Researcher: The target is an ArsR family transcriptional regulator from Nocardioides aurantiacus.

Target sequence: MTVPEPTPAQTDLPAIDKVVHEPARMAILSVLDAVAEADFTFLETMLGLSKGNLSSHLTRLEVAGLITVKKSFRGRRQRTTVCITAQGRRARKEHWEQLERLHDLMRD

Starting binder: PKISKKSLRILKKYFPLLEDLFEALASKASSDDSEDDDAFLSILKDFAFFHKVFARLFDYALKQEEEEQ

The two are predicted to dock like this:
Amino acid sequence: MTVPEPTPAQTDLPAIDKVVHEPARMAILSVLDAVAEADFTFLETMLGLSKGNLSSHLTRLEVAGLITVKKSFRGRRQRTTVCITAQGRRARKEHWEQLERLHDLMRD
Amino acid sequence: PKISKKSLRILKKYFPLLEDLFEALASKASSDDSEDDDAFLSILKDFAFFHKVFARLFDYALKQEEEEQ
Repeated sequence: MTVPEPTPAQTDLPAIDKVVHEPARMAILSVLDAVAEADFTFLETMLGLSKGNLSSHLTRLEVAGLITVKKSFRGRRQRTTVCITAQGRRARKEHWEQLERLHDLMRD
Repeated sequence: PKISKKSLRILKKYFPLLEDLFEALASKASSDDSEDDDAFLSILKDFAFFHKVFARLFDYALKQEEEEQ
């Protein structure tokens, strides 16, 4: 494999955009990586999102295979539990690596 | 929900980096605005949201550590 990688200096704005463009996605994954699993109410509190907005993000993350969502019942109450997948942990790790690169560029 | 000691170490490692990065982005927005402000402001807004959530998570983790001592 001899294809050189593009230099970040010539495409700084698009590279920065990729790192920060999906803030809710990366924030959710960061929370779930830290706590391993969380219920919907905990995520609402940490993210400061409306129920509908959070639900939409969780659906997108589940479709992408980055989280799993379980719905269960305790008596008459529905409980929604969210867990990060191995793929989700890899995406979060990649995001931190991109933030480290951005930090290095901004500090120059 | 409980945060492991390993996760707490990771949060402590990355929080200063995130603070530095937020400060650098905010400083760039105020010092040298030219013709591509809209794209940069959008990036700053998205980063500000992520930074705010991470700060809450870090605070939660620190409070949990205090209660377990």

Modeller: All structures and binding changes here are computed predictions, not measurements.

Researcher: The first candidate changes binder Ser7 to Asp, where helix 1 touches target Ala34. Does that sacrifice predicted binding strength?

Modeller: Yes, it does. Asp7 still touches Ala34, so the cost may come from placing a charge against a nonpolar side chain. Serine stays.

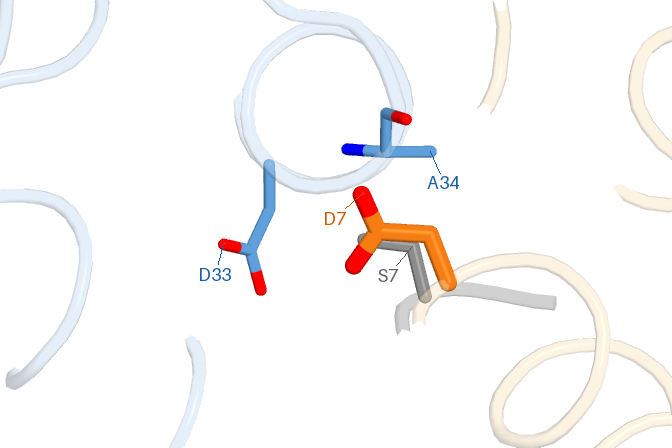
Ser7 to Asp near target Asp33 and Ala34, with the old side chain gray, the new one orange and target residues blue. Throughout, dashed lines are the polar contacts of just the one model drawn; the description keeps to bonds found in a majority of the models.

Researcher: Binder Arg56, in helix 2, rests against target Met46 and hydrogen-bonds to its backbone. How does predicted affinity change with Arg56 to Met?

Modeller: It holds steady. Methionine keeps the packing without the hydrogen bond, suggesting that bond is dispensable. The current lead keeps arginine.

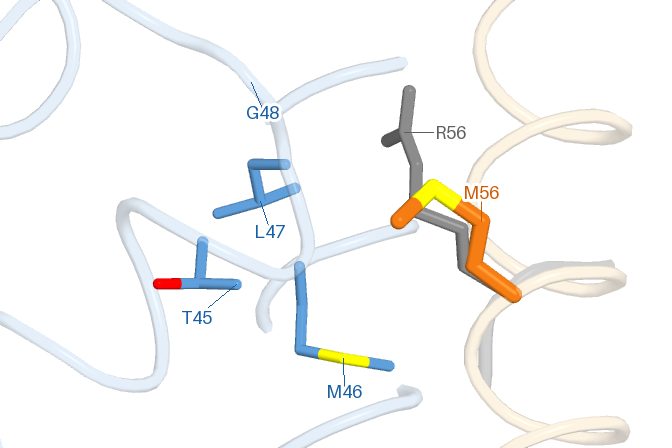
Arg56 to Met beside target Thr45, Met46 and Leu47.

Researcher: Binder Asp46, in helix 2, touches target Val20 and Pro23. How does Asp46 to Leu stack up against the current lead?

Modeller: Behind it on predicted binding, so it is dropped. Leucine keeps Pro23 but loses Val20. This spot may be exposed enough to prefer a polar side chain.

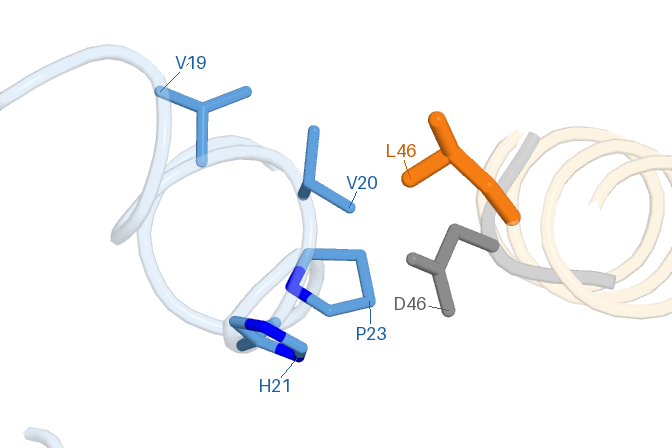
Asp46 to Leu near target Val20, His21 and Pro23.

Researcher: Binder Ala24, in helix 1, meets target Met106. Rate Ala24 to Leu for predicted affinity.

Modeller: Positive, most likely, and this candidate becomes the current lead. Leucine also meets Met106, and its larger side chain probably buries more of that nonpolar surface.

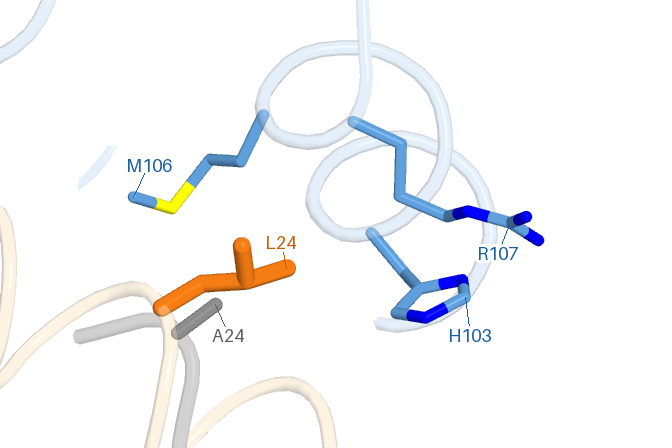
Ala24 to Leu beside target His103, Met106 and Arg107.

Researcher: Binder Phe22, in helix 1, makes no lasting contact with the target. Does Phe22 to Ile sacrifice strength?

Modeller: Yes, predicted binding weakens, so phenylalanine stays. Isoleucine makes no lasting contact either, but other contacts shift. Binder Phe50 and Phe54 gain target Pro23 and Ser30, respectively. Binder Leu18 leaves target Trp96, binder Ile43 leaves target Asp17, and binder Tyr14 loses its hydrogen bond to target Glu100. Phe22 may help position the binder's helices.

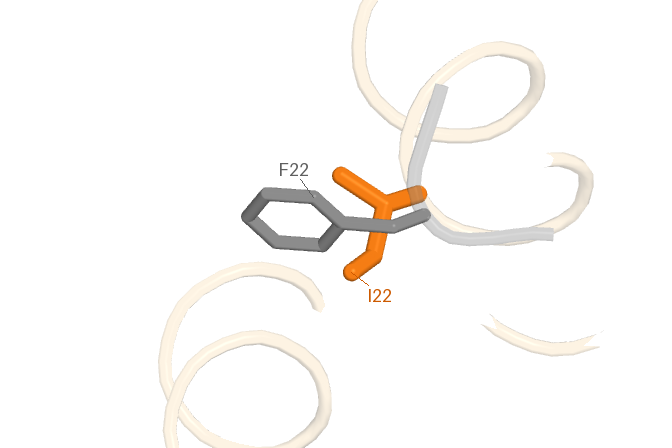
Phe22 to Ile, with no target residue close enough to draw.

Researcher: Binder Tyr14, in helix 1, lies against target Trp96 and Glu100, hydrogen-bonding to the latter. What does Tyr14 to Asp do to predicted affinity?

Modeller: It rises, and Asp14 joins Leu24 in the current lead. Aspartate touches only Trp96, giving up Glu100 entirely. The contacts don't explain the gain.

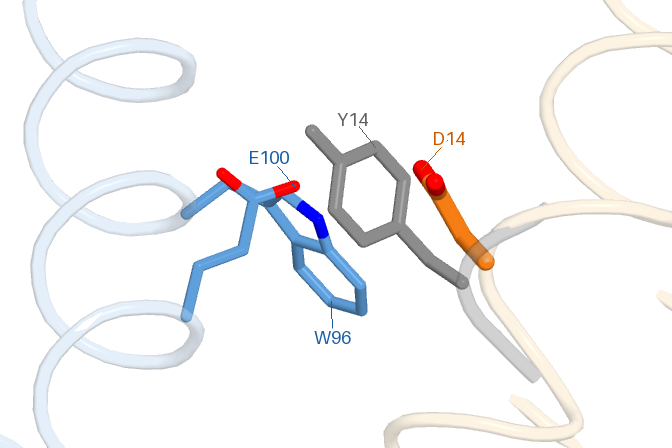
Tyr14 to Asp beside target Trp96 and Glu100.

Researcher: Binder Phe50, in helix 2, nestles among target Met26, Ala27, His95, Trp96 and Leu99. How does Phe50 to Met compare with the current lead?

Modeller: Far behind in predicted binding, and it is discarded. Methionine reaches only target Pro23 and Met26. Binder Leu17 and Phe47 pick up Trp96 and Leu99, but binder Phe40 and Ile43 lose target Leu13. The broad ring probably spans this pocket as a flexible chain cannot.

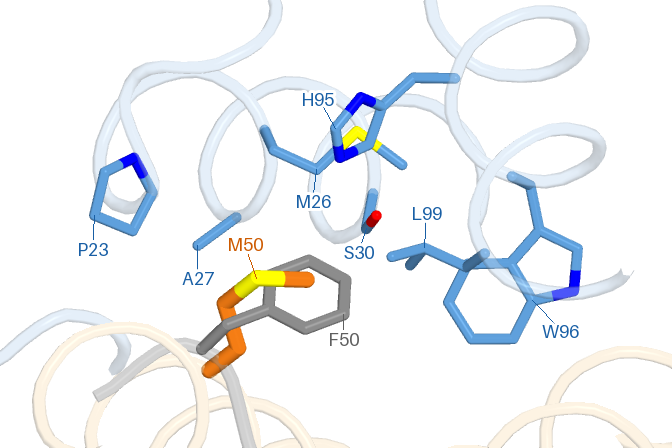
Phe50 to Met among target Pro23, Met26, Ala27, His95, Trp96 and Leu99.

Researcher: Binder Ser31, in helix 1, has no stable target contact. Is Ser31 to Asp positive, negative or null for predicted affinity?

Modeller: Null, most likely. Aspartate also stays clear of the target, which probably explains the tolerance. Serine is retained.

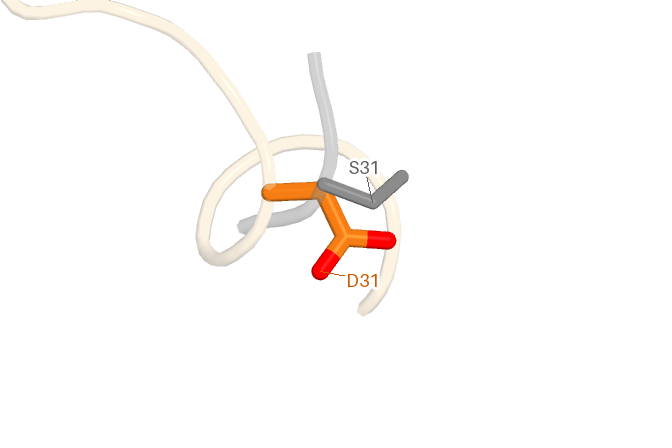
Ser31 to Asp, with no target residue near enough to show.

Researcher: Binder Leu25, in helix 1, leans on target Met106. Does Leu25 to Ile sacrifice strength?

Modeller: No, predicted strength is preserved. Isoleucine keeps that contact, and similar size and hydrophobicity seem to suffice. Leucine stays.

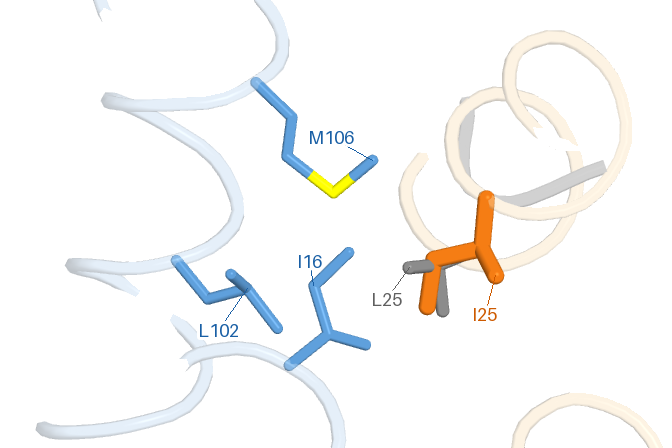
Leu25 to Ile near target Ile16, Leu102 and Met106.

Researcher: Binder Leu57, in helix 2, sits against target Val31 and Ala34. Describe the change in predicted affinity from Leu57 to Asn.

Modeller: It falls sharply, so leucine remains. No reliable bound arrangement emerges, leaving the new contacts unknown. A polar amide presumably suits this nonpolar patch poorly.

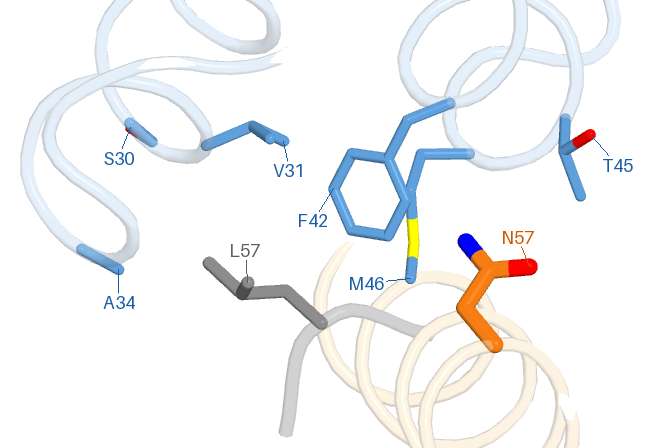
Leu57 to Asn, overlaid on the earlier design's pose near target Val31, Ala34 and Met46.

Researcher: At that same spot against target Val31 and Ala34, where does binder Leu57 to Asp stand?

Modeller: Far behind the current lead in the predictions, again with no trustworthy placement, and it is set aside. Aspartate branches like leucine, but burying its charge would mean shedding water with little in return.

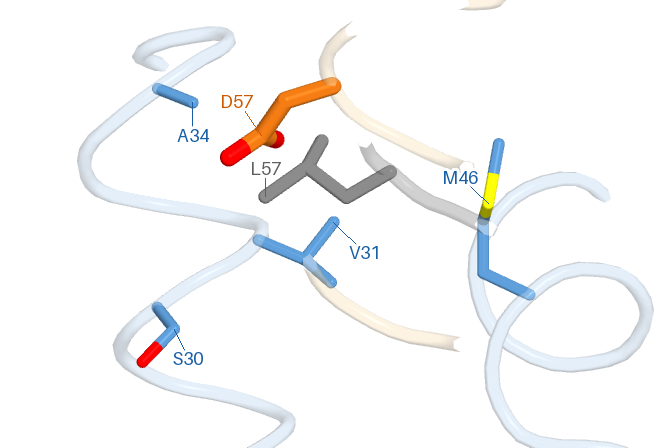
Leu57 to Asp, superimposed on the earlier design's pose beside target Ser30, Val31 and Ala34.

Researcher: In the current lead, binder Asp46 touches target Pro23 and lies near the like charge of target Asp17. How do you rate Asp46 to Lys?

Modeller: Most likely null for predicted affinity, so aspartate stays. Lysine forms a salt bridge with Asp17 and contacts Val20 and Pro23. Water may blunt the benefit of that bridge. Either charge faring better than leucine fits a partly exposed position.

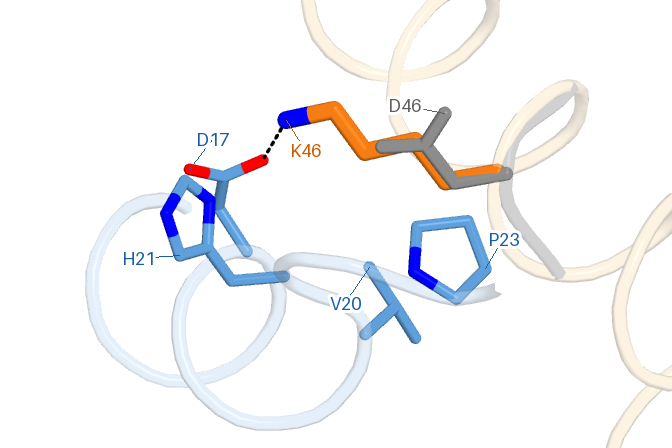
Asp46 to Lys near target Asp17, Val20 and Pro23.

Researcher: Binder Tyr60, in helix 2, rests on target Phe42. Does Tyr60 to Lys cost binding strength?

Modeller: No, predicted strength is about the same. Lysine still touches Phe42, perhaps with its hydrocarbon stem standing in for the ring. Tyrosine is kept.

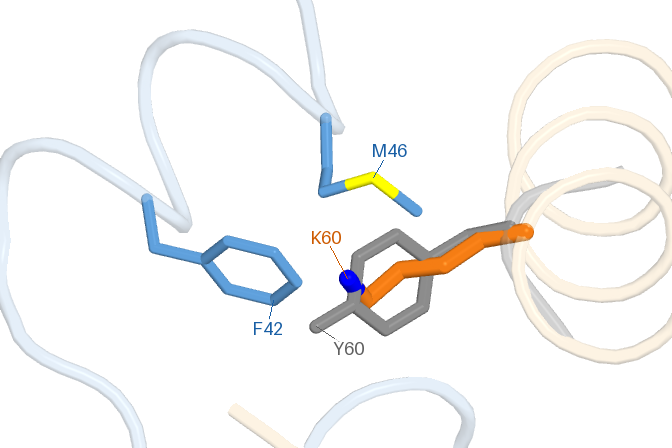
Tyr60 to Lys beside target Phe42 and Met46.

Researcher: Back to binder Phe50, amid target Met26, Ala27, His95, Trp96 and Leu99. What happens to predicted affinity with Phe50 to Ile?

Modeller: It drops steeply, so phenylalanine remains. Like methionine, isoleucine reaches only target Pro23 and Met26, and binder Phe40 and Ile43 again lose target Leu13. Hydrophobicity alone seems insufficient without the ring's size and shape.

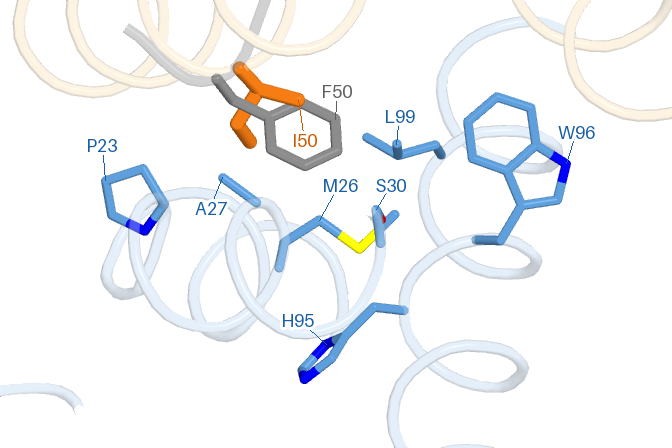
Phe50 to Ile among target Pro23, Met26, Ala27, His95, Trp96 and Leu99.

Researcher: Binder Leu21, in helix 1, fits against target Leu99, Leu102 and His103. How does Leu21 to Lys stack up?

Modeller: Far behind the current lead in predicted binding, and it is not adopted. Lysine hydrogen-bonds to the Leu99 backbone and touches target Glu100 and His103, but loses Leu102. Binder Leu17 loses its contact with His103, and binder Asp20 its hydrogen bond there. The new bond probably cannot repay the disrupted nonpolar packing.

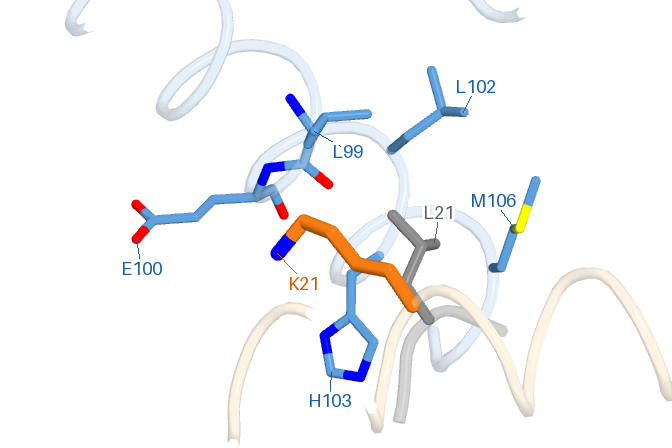
Leu21 to Lys beside target Leu99, Glu100, Leu102 and His103.

Researcher: How would you rate binder Leu57 to Gln, back at the contact with target Val31 and Ala34?

Modeller: Strongly negative for predicted affinity, with no dependable bound arrangement, so leucine stays. Glutamine is longer than asparagine and, unlike aspartate, neutral, which points to polarity as the shared problem.

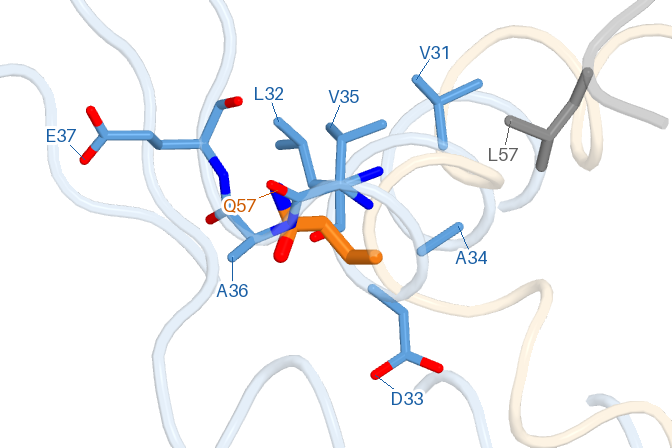
Leu57 to Gln, overlaid on the earlier design's pose near target Val31, Ala34 and Val35.

Researcher: Which design comes out best?

Modeller: The one carrying the replacements Ala24 to Leu and Tyr14 to Asp. It has a confidently modelled interface and is predicted to bind far better than the start.

Final binder: PKISKKSLRILKKDFPLLEDLFELLASKASSDDSEDDDAFLSILKDFAFFHKVFARLFDYALKQEEEEQ

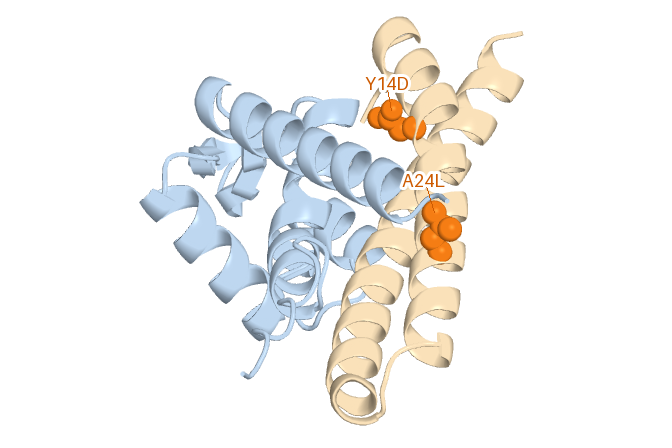
The final complex, with the target pale blue, the binder pale orange and side chains that differ from the start as orange spheres.

Researcher: What does this target want from a binder?

Modeller: The predictions favor well-fitted nonpolar side chains at the main contacts. That means binder Phe50 spanning target Met26, Ala27, His95, Trp96 and Leu99, binder Leu57 against target Val31 and Ala34, and binder Leu21 against target Leu99, Leu102 and His103. Beside target Met106, they prefer leucine over alanine at binder position 24 and accept leucine or isoleucine at 25. Aspartate beats tyrosine at 14 for unclear reasons, while 31, 56 and 60 tolerate the replacements tried.

They argue against polar side chains at binder position 57, lysine at 21, aspartate at 7, leucine at 46, and giving up the ring at 50 or even at 22, away from the interface. A new hydrogen bond or salt bridge is no guarantee of better predicted binding.